Side-chain swaps in a nanobody modelled against a Diplodia seriata MaoC-like protein

The target was a MaoC-like domain-containing protein from Diplodia seriata, possibly a single domain of it: MFDIRPKHPPDFTHTLVPTPSLLFRYSALTFNAHAIHLDPHYCRTVEGHRNLLFHGPLSFSLLATLLQNNLPPGRRIAQLEYRNLAPLYCDEPVKLCGRKADTSPSNGKSGGKGDKYEVWAETPEGGLAVKGTAYVIAA

The starting binder was a 117-residue nanobody: QVQLAESGGGLVQPGGSLRLSCSASGGLDGITYIGWYRQAPGKQRELVASILLSNGDPTNYADSVKGRFTISRDNVEKRVYLEMNNLKPEDTAVYYCNAYRRGTEYWGQGTQVTVSS

The site comprised a target strand leading into V17 and loops bearing R50 and N51, D91 to P93, and P124 and E125. Binder Y33 in CDR1 lay against target E92 and P93, while in CDR2 L52 met N51, D91 and E92, and P58 met R50. Y100 in CDR3 covered target T15, V17 and P93. From the framework, L47 rested on target P124 and E125, and N60 touched R50 and hydrogen-bonded to E125.

All structures and changes in binding described here were computed, and none was measured. Residues are numbered sequentially along each chain, without an antibody numbering scheme. Swaps always refer to the binder, and each mutant was built from and compared with the incumbent, the best design up to that point.

The mutant T32→F + L52→R + T59→W ranked far worse than the starting design, and the model could not place it reliably. Binder T32 had only grazed target V17 and D91, and T59 had grazed R50. Arginine might seem suited to target D91 and E92, but the added bulk at all three positions may have outweighed any attraction.

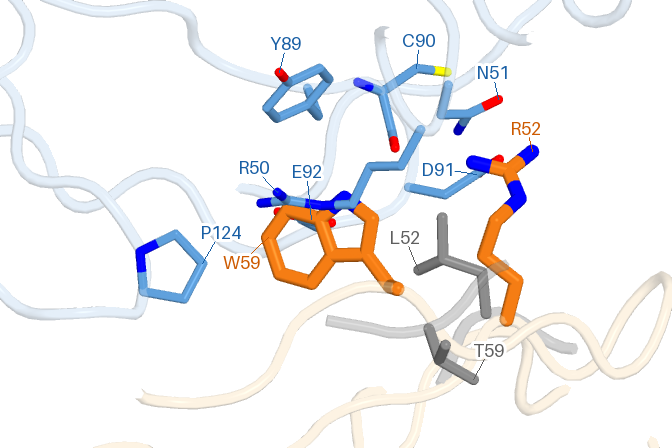
L52→R and T59→W overlaid on the earlier pose near target R50, N51, D91 and E92, with old side chains gray, new ones orange and target residues blue. Each close-up shows one of several predicted models, with close polar atoms joined by dashes; the discussion ignores those that don't recur across predictions.

With L52→I + Y100→F + G103→D, predicted affinity increased, and this mutant became the incumbent. I52 and F100 kept their predecessors' contacts, so the ring at 100 did not need a hydroxyl to cover target T15, V17 and P93. Glycine 103 had made no lasting contact, whereas D103 lay against target L16 and hydrogen-bonded to the V17 backbone. That new anchor was a plausible source of the gain, although no mutant isolated it.

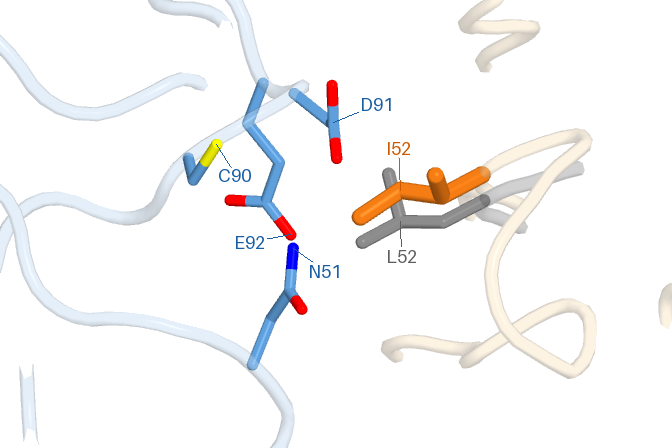
L52→I beside target N51, C90, D91 and E92.

Y33→I + D103→R was predicted to be very harmful and gave no dependable pose. It removed the ring lying on target E92 and P93 and reversed the charge at 103. Arginine cannot accept a backbone hydrogen bond as aspartate can, so either swap could have cost an anchor.

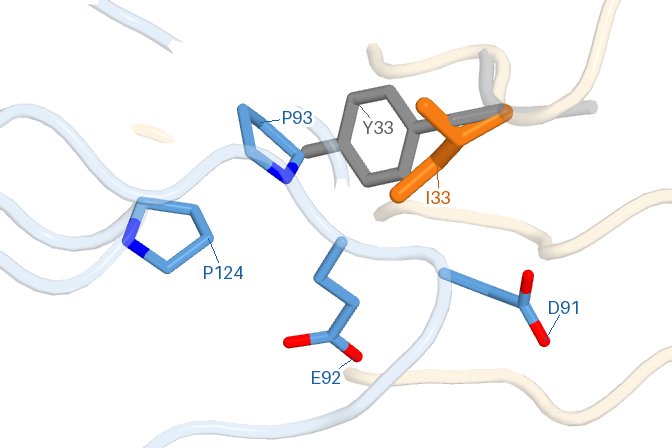
Y33→I overlaid on the earlier pose near target E92, P93 and P124.

S50→L + R102→Y + D103→E also ranked far worse, with its placement unresolved. Binder S50 and R102 had been marginal contacts of target E92 and V17, respectively. Glutamate preserved the charge at 103, but its extra methylene may have misaligned the bond to V17, or leucine may have crowded E92.

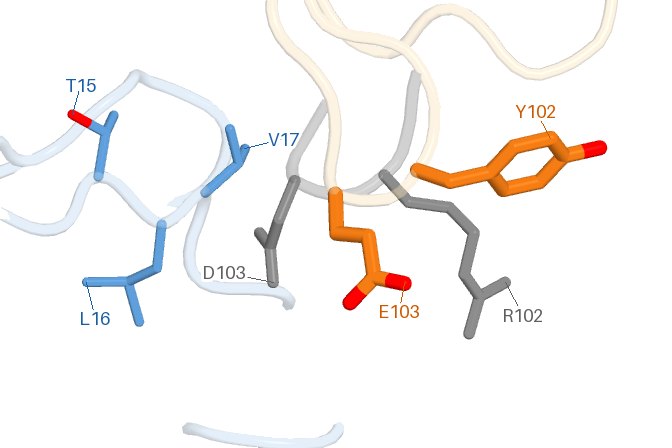
D103→E and R102→Y overlaid on the earlier pose beside target T15, L16 and V17.

T59→P + F100→W was much less likely to bind, by the model, which found no reliable arrangement. Tryptophan may have been too large for the patch formed by target T15, V17 and P93. Proline, placed directly after binder P58, could also have distorted CDR2 near target R50.

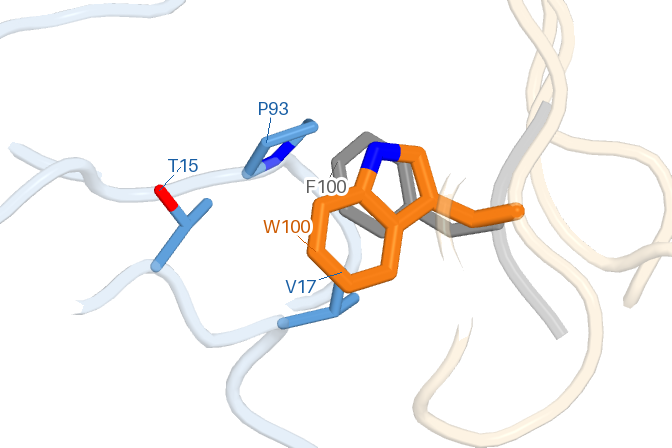
F100→W with target T15, V17 and P93.

Predicted affinity decreased sharply for Y33→T + I52→L + P58→G, and the pose became uncertain. Leucine at 52 had been accommodated in the starting design, making the other swaps likelier causes. Threonine offered target E92 and P93 much less surface than tyrosine, and glycine probably loosened a loop that at this stage only brushed target R44 and R50.

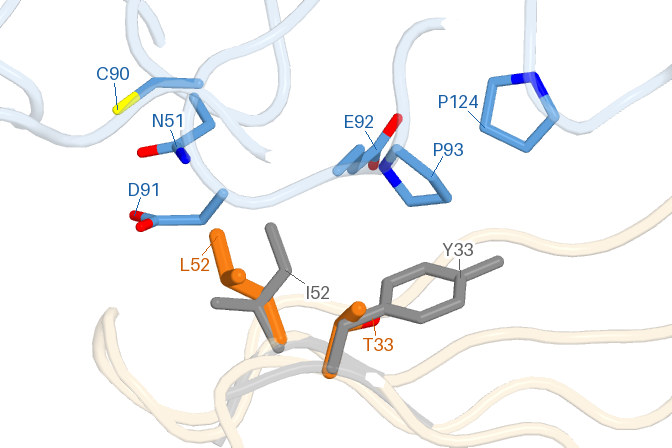
Y33→T and I52→L overlaid on the earlier pose near target N51, D91, E92 and P93.

T32→F + T59→Y + D103→W ranked far below the incumbent and could not be docked with confidence. Two lightly engaged threonines became large rings, and the carboxylate beside the target V17 backbone was lost. The added hydrophobic surface apparently did not compensate.

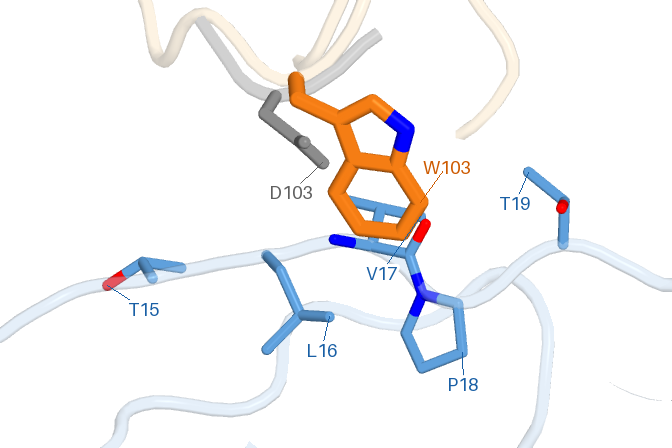
D103→W overlaid on the earlier pose along target T15 to T19.

For S54→I + N55→R, the model predicted a large loss of affinity. I54 skimmed target D91 as serine had, while R55 gave up asparagine's faint contacts with target P40 and R44. Framework Y37 even gained a hydrogen bond to the target P124 backbone. These contacts did not explain the size of the loss, though a nonpolar group beside an aspartate may have been unfavorable.

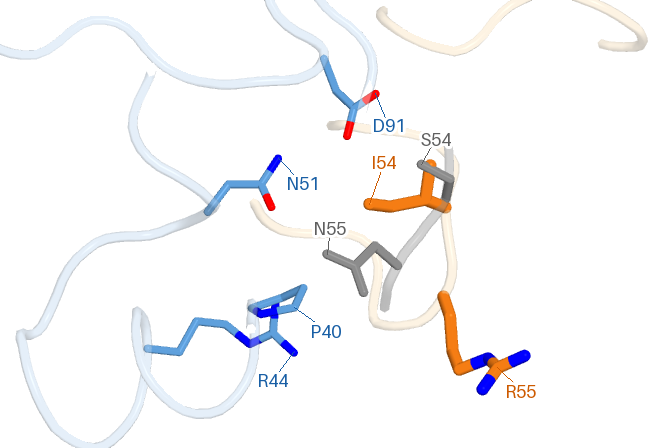
N55→R and S54→I with target P40, R44, N51 and D91.

T32→S + Y33→H + F100→Y ranked far worse and yielded no trustworthy complex. Tyrosine at 100 had made the same contacts as phenylalanine in the starting design, which pointed tentatively to CDR1. There, a smaller, more polar ring faced target P93, and position 32 lost a methyl group near V17 and D91.

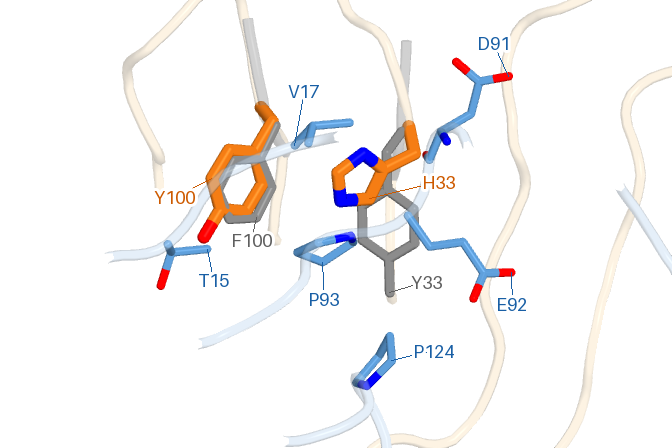
F100→Y and Y33→H overlaid on the earlier pose near target T15, V17, E92 and P93.

Y33→L + N55→D + P58→G was predicted to be strongly harmful, again without a settled pose. Leucine kept position 33 hydrophobic but lacked a flat face for target P93. Aspartate near target R44 brought no evident rescue, and glycine at 58 remained another possible cause.

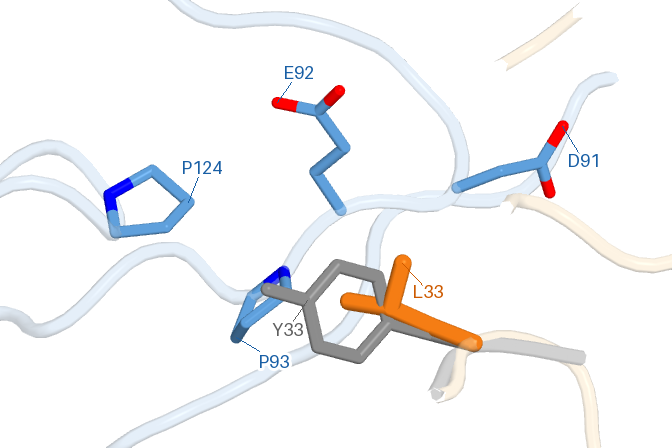
Y33→L overlaid on the earlier pose near target E92, P93 and P124.

T32→V + Y33→F + N55→R was more likely to bind, by the model, and replaced the incumbent. V32 settled against target D91, which threonine had hardly reached, and F33 added P124 to the contacts with E92 and P93. Both swaps shed a hydroxyl while preserving shape, which may have allowed closer packing. R55 only brushed target R44, and binder Y37 hydrogen-bonded to the P124 backbone. That bond and R55 had also appeared in the unfavorable S54→I + N55→R mutant, so neither guaranteed a gain.

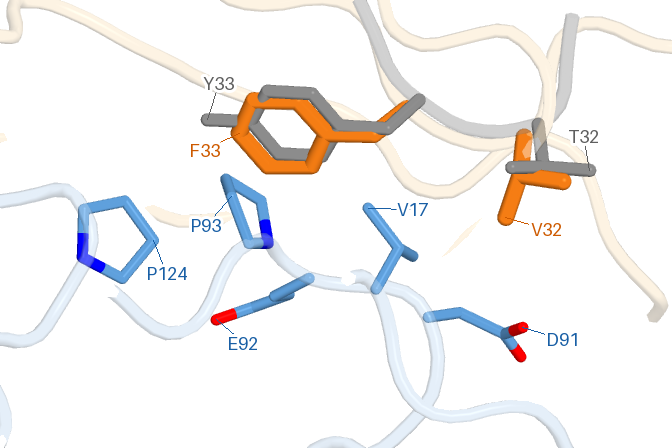
Y33→F and T32→V with target V17, D91, E92, P93 and P124.

F33→S + F100→M ranked far worse than this new incumbent, and no reliable pose emerged. Both binder rings touching target P93 were removed. Serine was probably too small, and methionine may have been too flexible, to replace them.

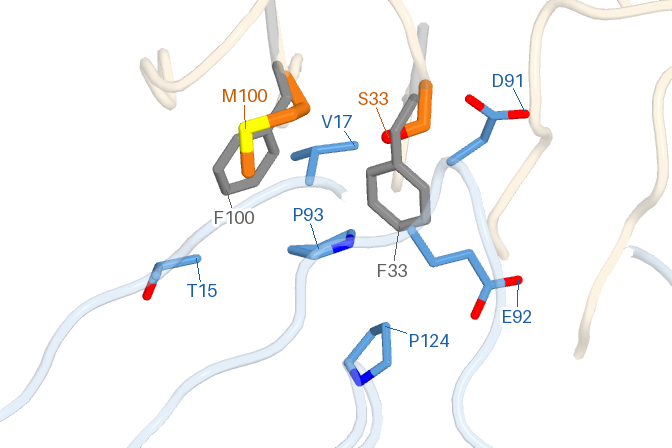
F33→S and F100→M overlaid on the earlier pose near target V17, E92, P93 and P124.

V32→L + R55→N + D103→E greatly decreased predicted affinity and left the placement in doubt. Asparagine at 55 had been tolerated earlier. The other swaps lengthened side chains already in contact, with target D91 for position 32 and with L16 and V17 for position 103, suggesting little spare room at one or both.

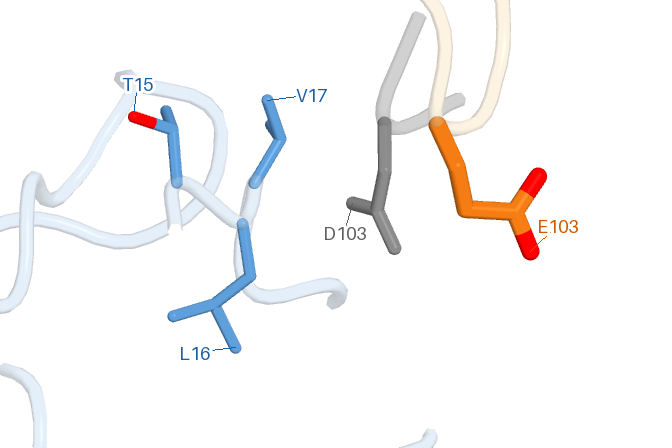
D103→E overlaid on the earlier pose beside target T15, L16 and V17.

I52→T + R55→N + F100→L was far less likely to bind, by the model, and had no well-defined pose. Threonine reduced the nonpolar surface facing target N51, D91 and E92, while leucine replaced the ring over T15, V17 and P93. The effects could not be separated.

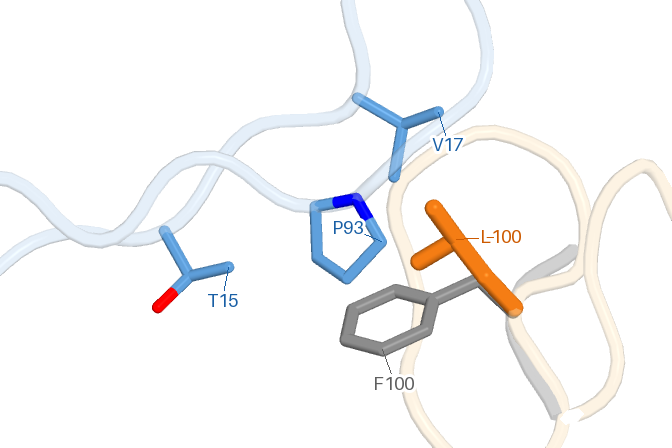
F100→L overlaid on the earlier pose near target T15, V17 and P93.

I52→T + P58→I ranked better and became the incumbent. T52 kept only target D91 among isoleucine's partners, but I58 took up N51 while retaining proline's contact with R50. Binder S54 also formed a hydrogen bond to D91. The two swaps may have been complementary, with a smaller, polar residue at the acidic loop and a branched one covering N51. Threonine at 52 was thus acceptable in this setting, casting more suspicion on F100→L in the previous mutant.

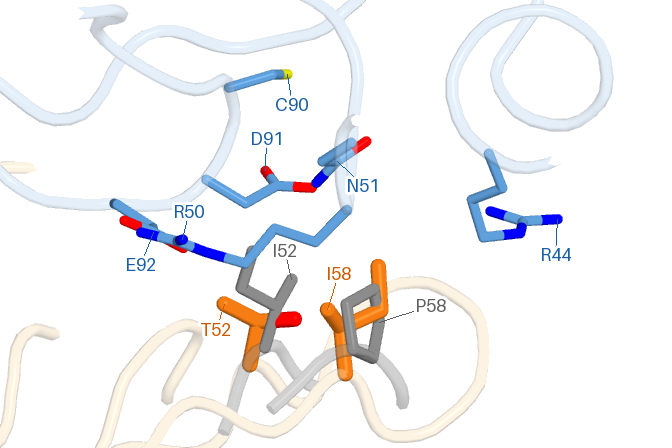
I52→T and P58→I with target R50, N51, D91 and E92.

I58→M + F100→H + D103→R was predicted to be very harmful. M58 held target N51 but lost R50, and H100 held V17 and P93 but lost T15. R103 merely grazed T15, forfeiting the L16 contact and the bond to V17, and binder V32 came away from D91. The interface thinned at several points, consistent with a poorer fit.

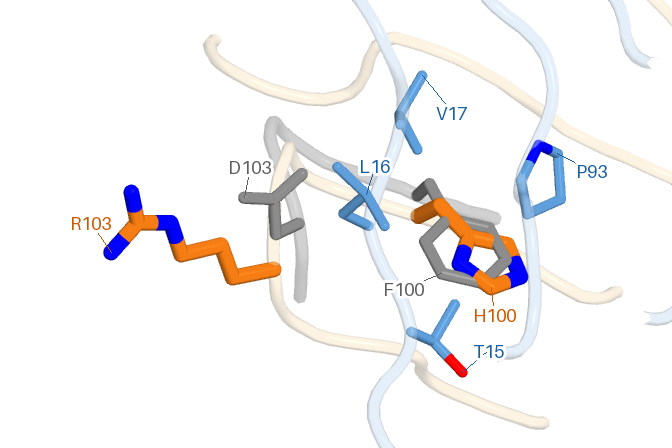
F100→H and D103→R with target T15, L16, V17 and P93.

The best design overall carried T32→V + Y33→F + L52→T + N55→R + P58→I + Y100→F + G103→D. It ranked far better than the start and had a confidently predicted interface, in which R55 rested on target P20.

Its sequence was: QVQLAESGGGLVQPGGSLRLSCSASGGLDGIVFIGWYRQAPGKQRELVASITLSRGDITNYADSVKGRFTISRDNVEKRVYLEMNNLKPEDTAVYYCNAFRRDTEYWGQGTQVTVSS

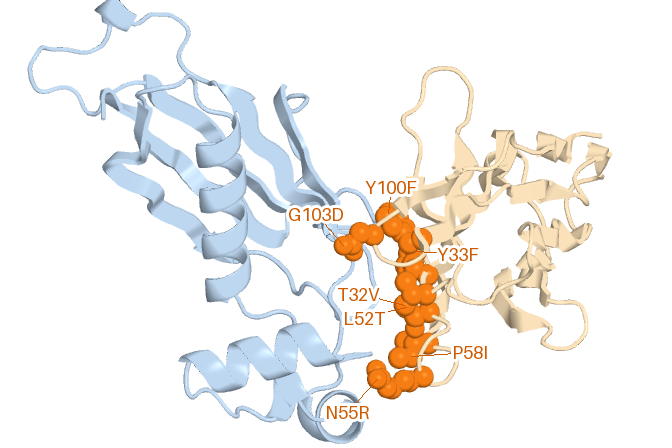
The final complex, with the target pale blue, the binder pale orange and side chains that differ from the start as orange spheres.

For this target, the predictions favored phenylalanines at binder 33 and 100, both against target P93, and a short carboxylate at 103 for the V17 backbone. Around target D91 they favored compact side chains, namely valine at 32, threonine at 52 and a hydrogen-bonding serine at 54, with isoleucine at 58 covering R50 and N51. Framework Y37, L47 and N60 held the P124 and E125 loop, while the value of R55 remained unclear. Changes to avoid, by the model, included anything but phenylalanine or tyrosine at 33 and 100, longer or positive residues at 103, large side chains at 32, glycine at 58, and rings or proline at 59. Because every mutant combined swaps, these preferences were inferred from patterns rather than established singly.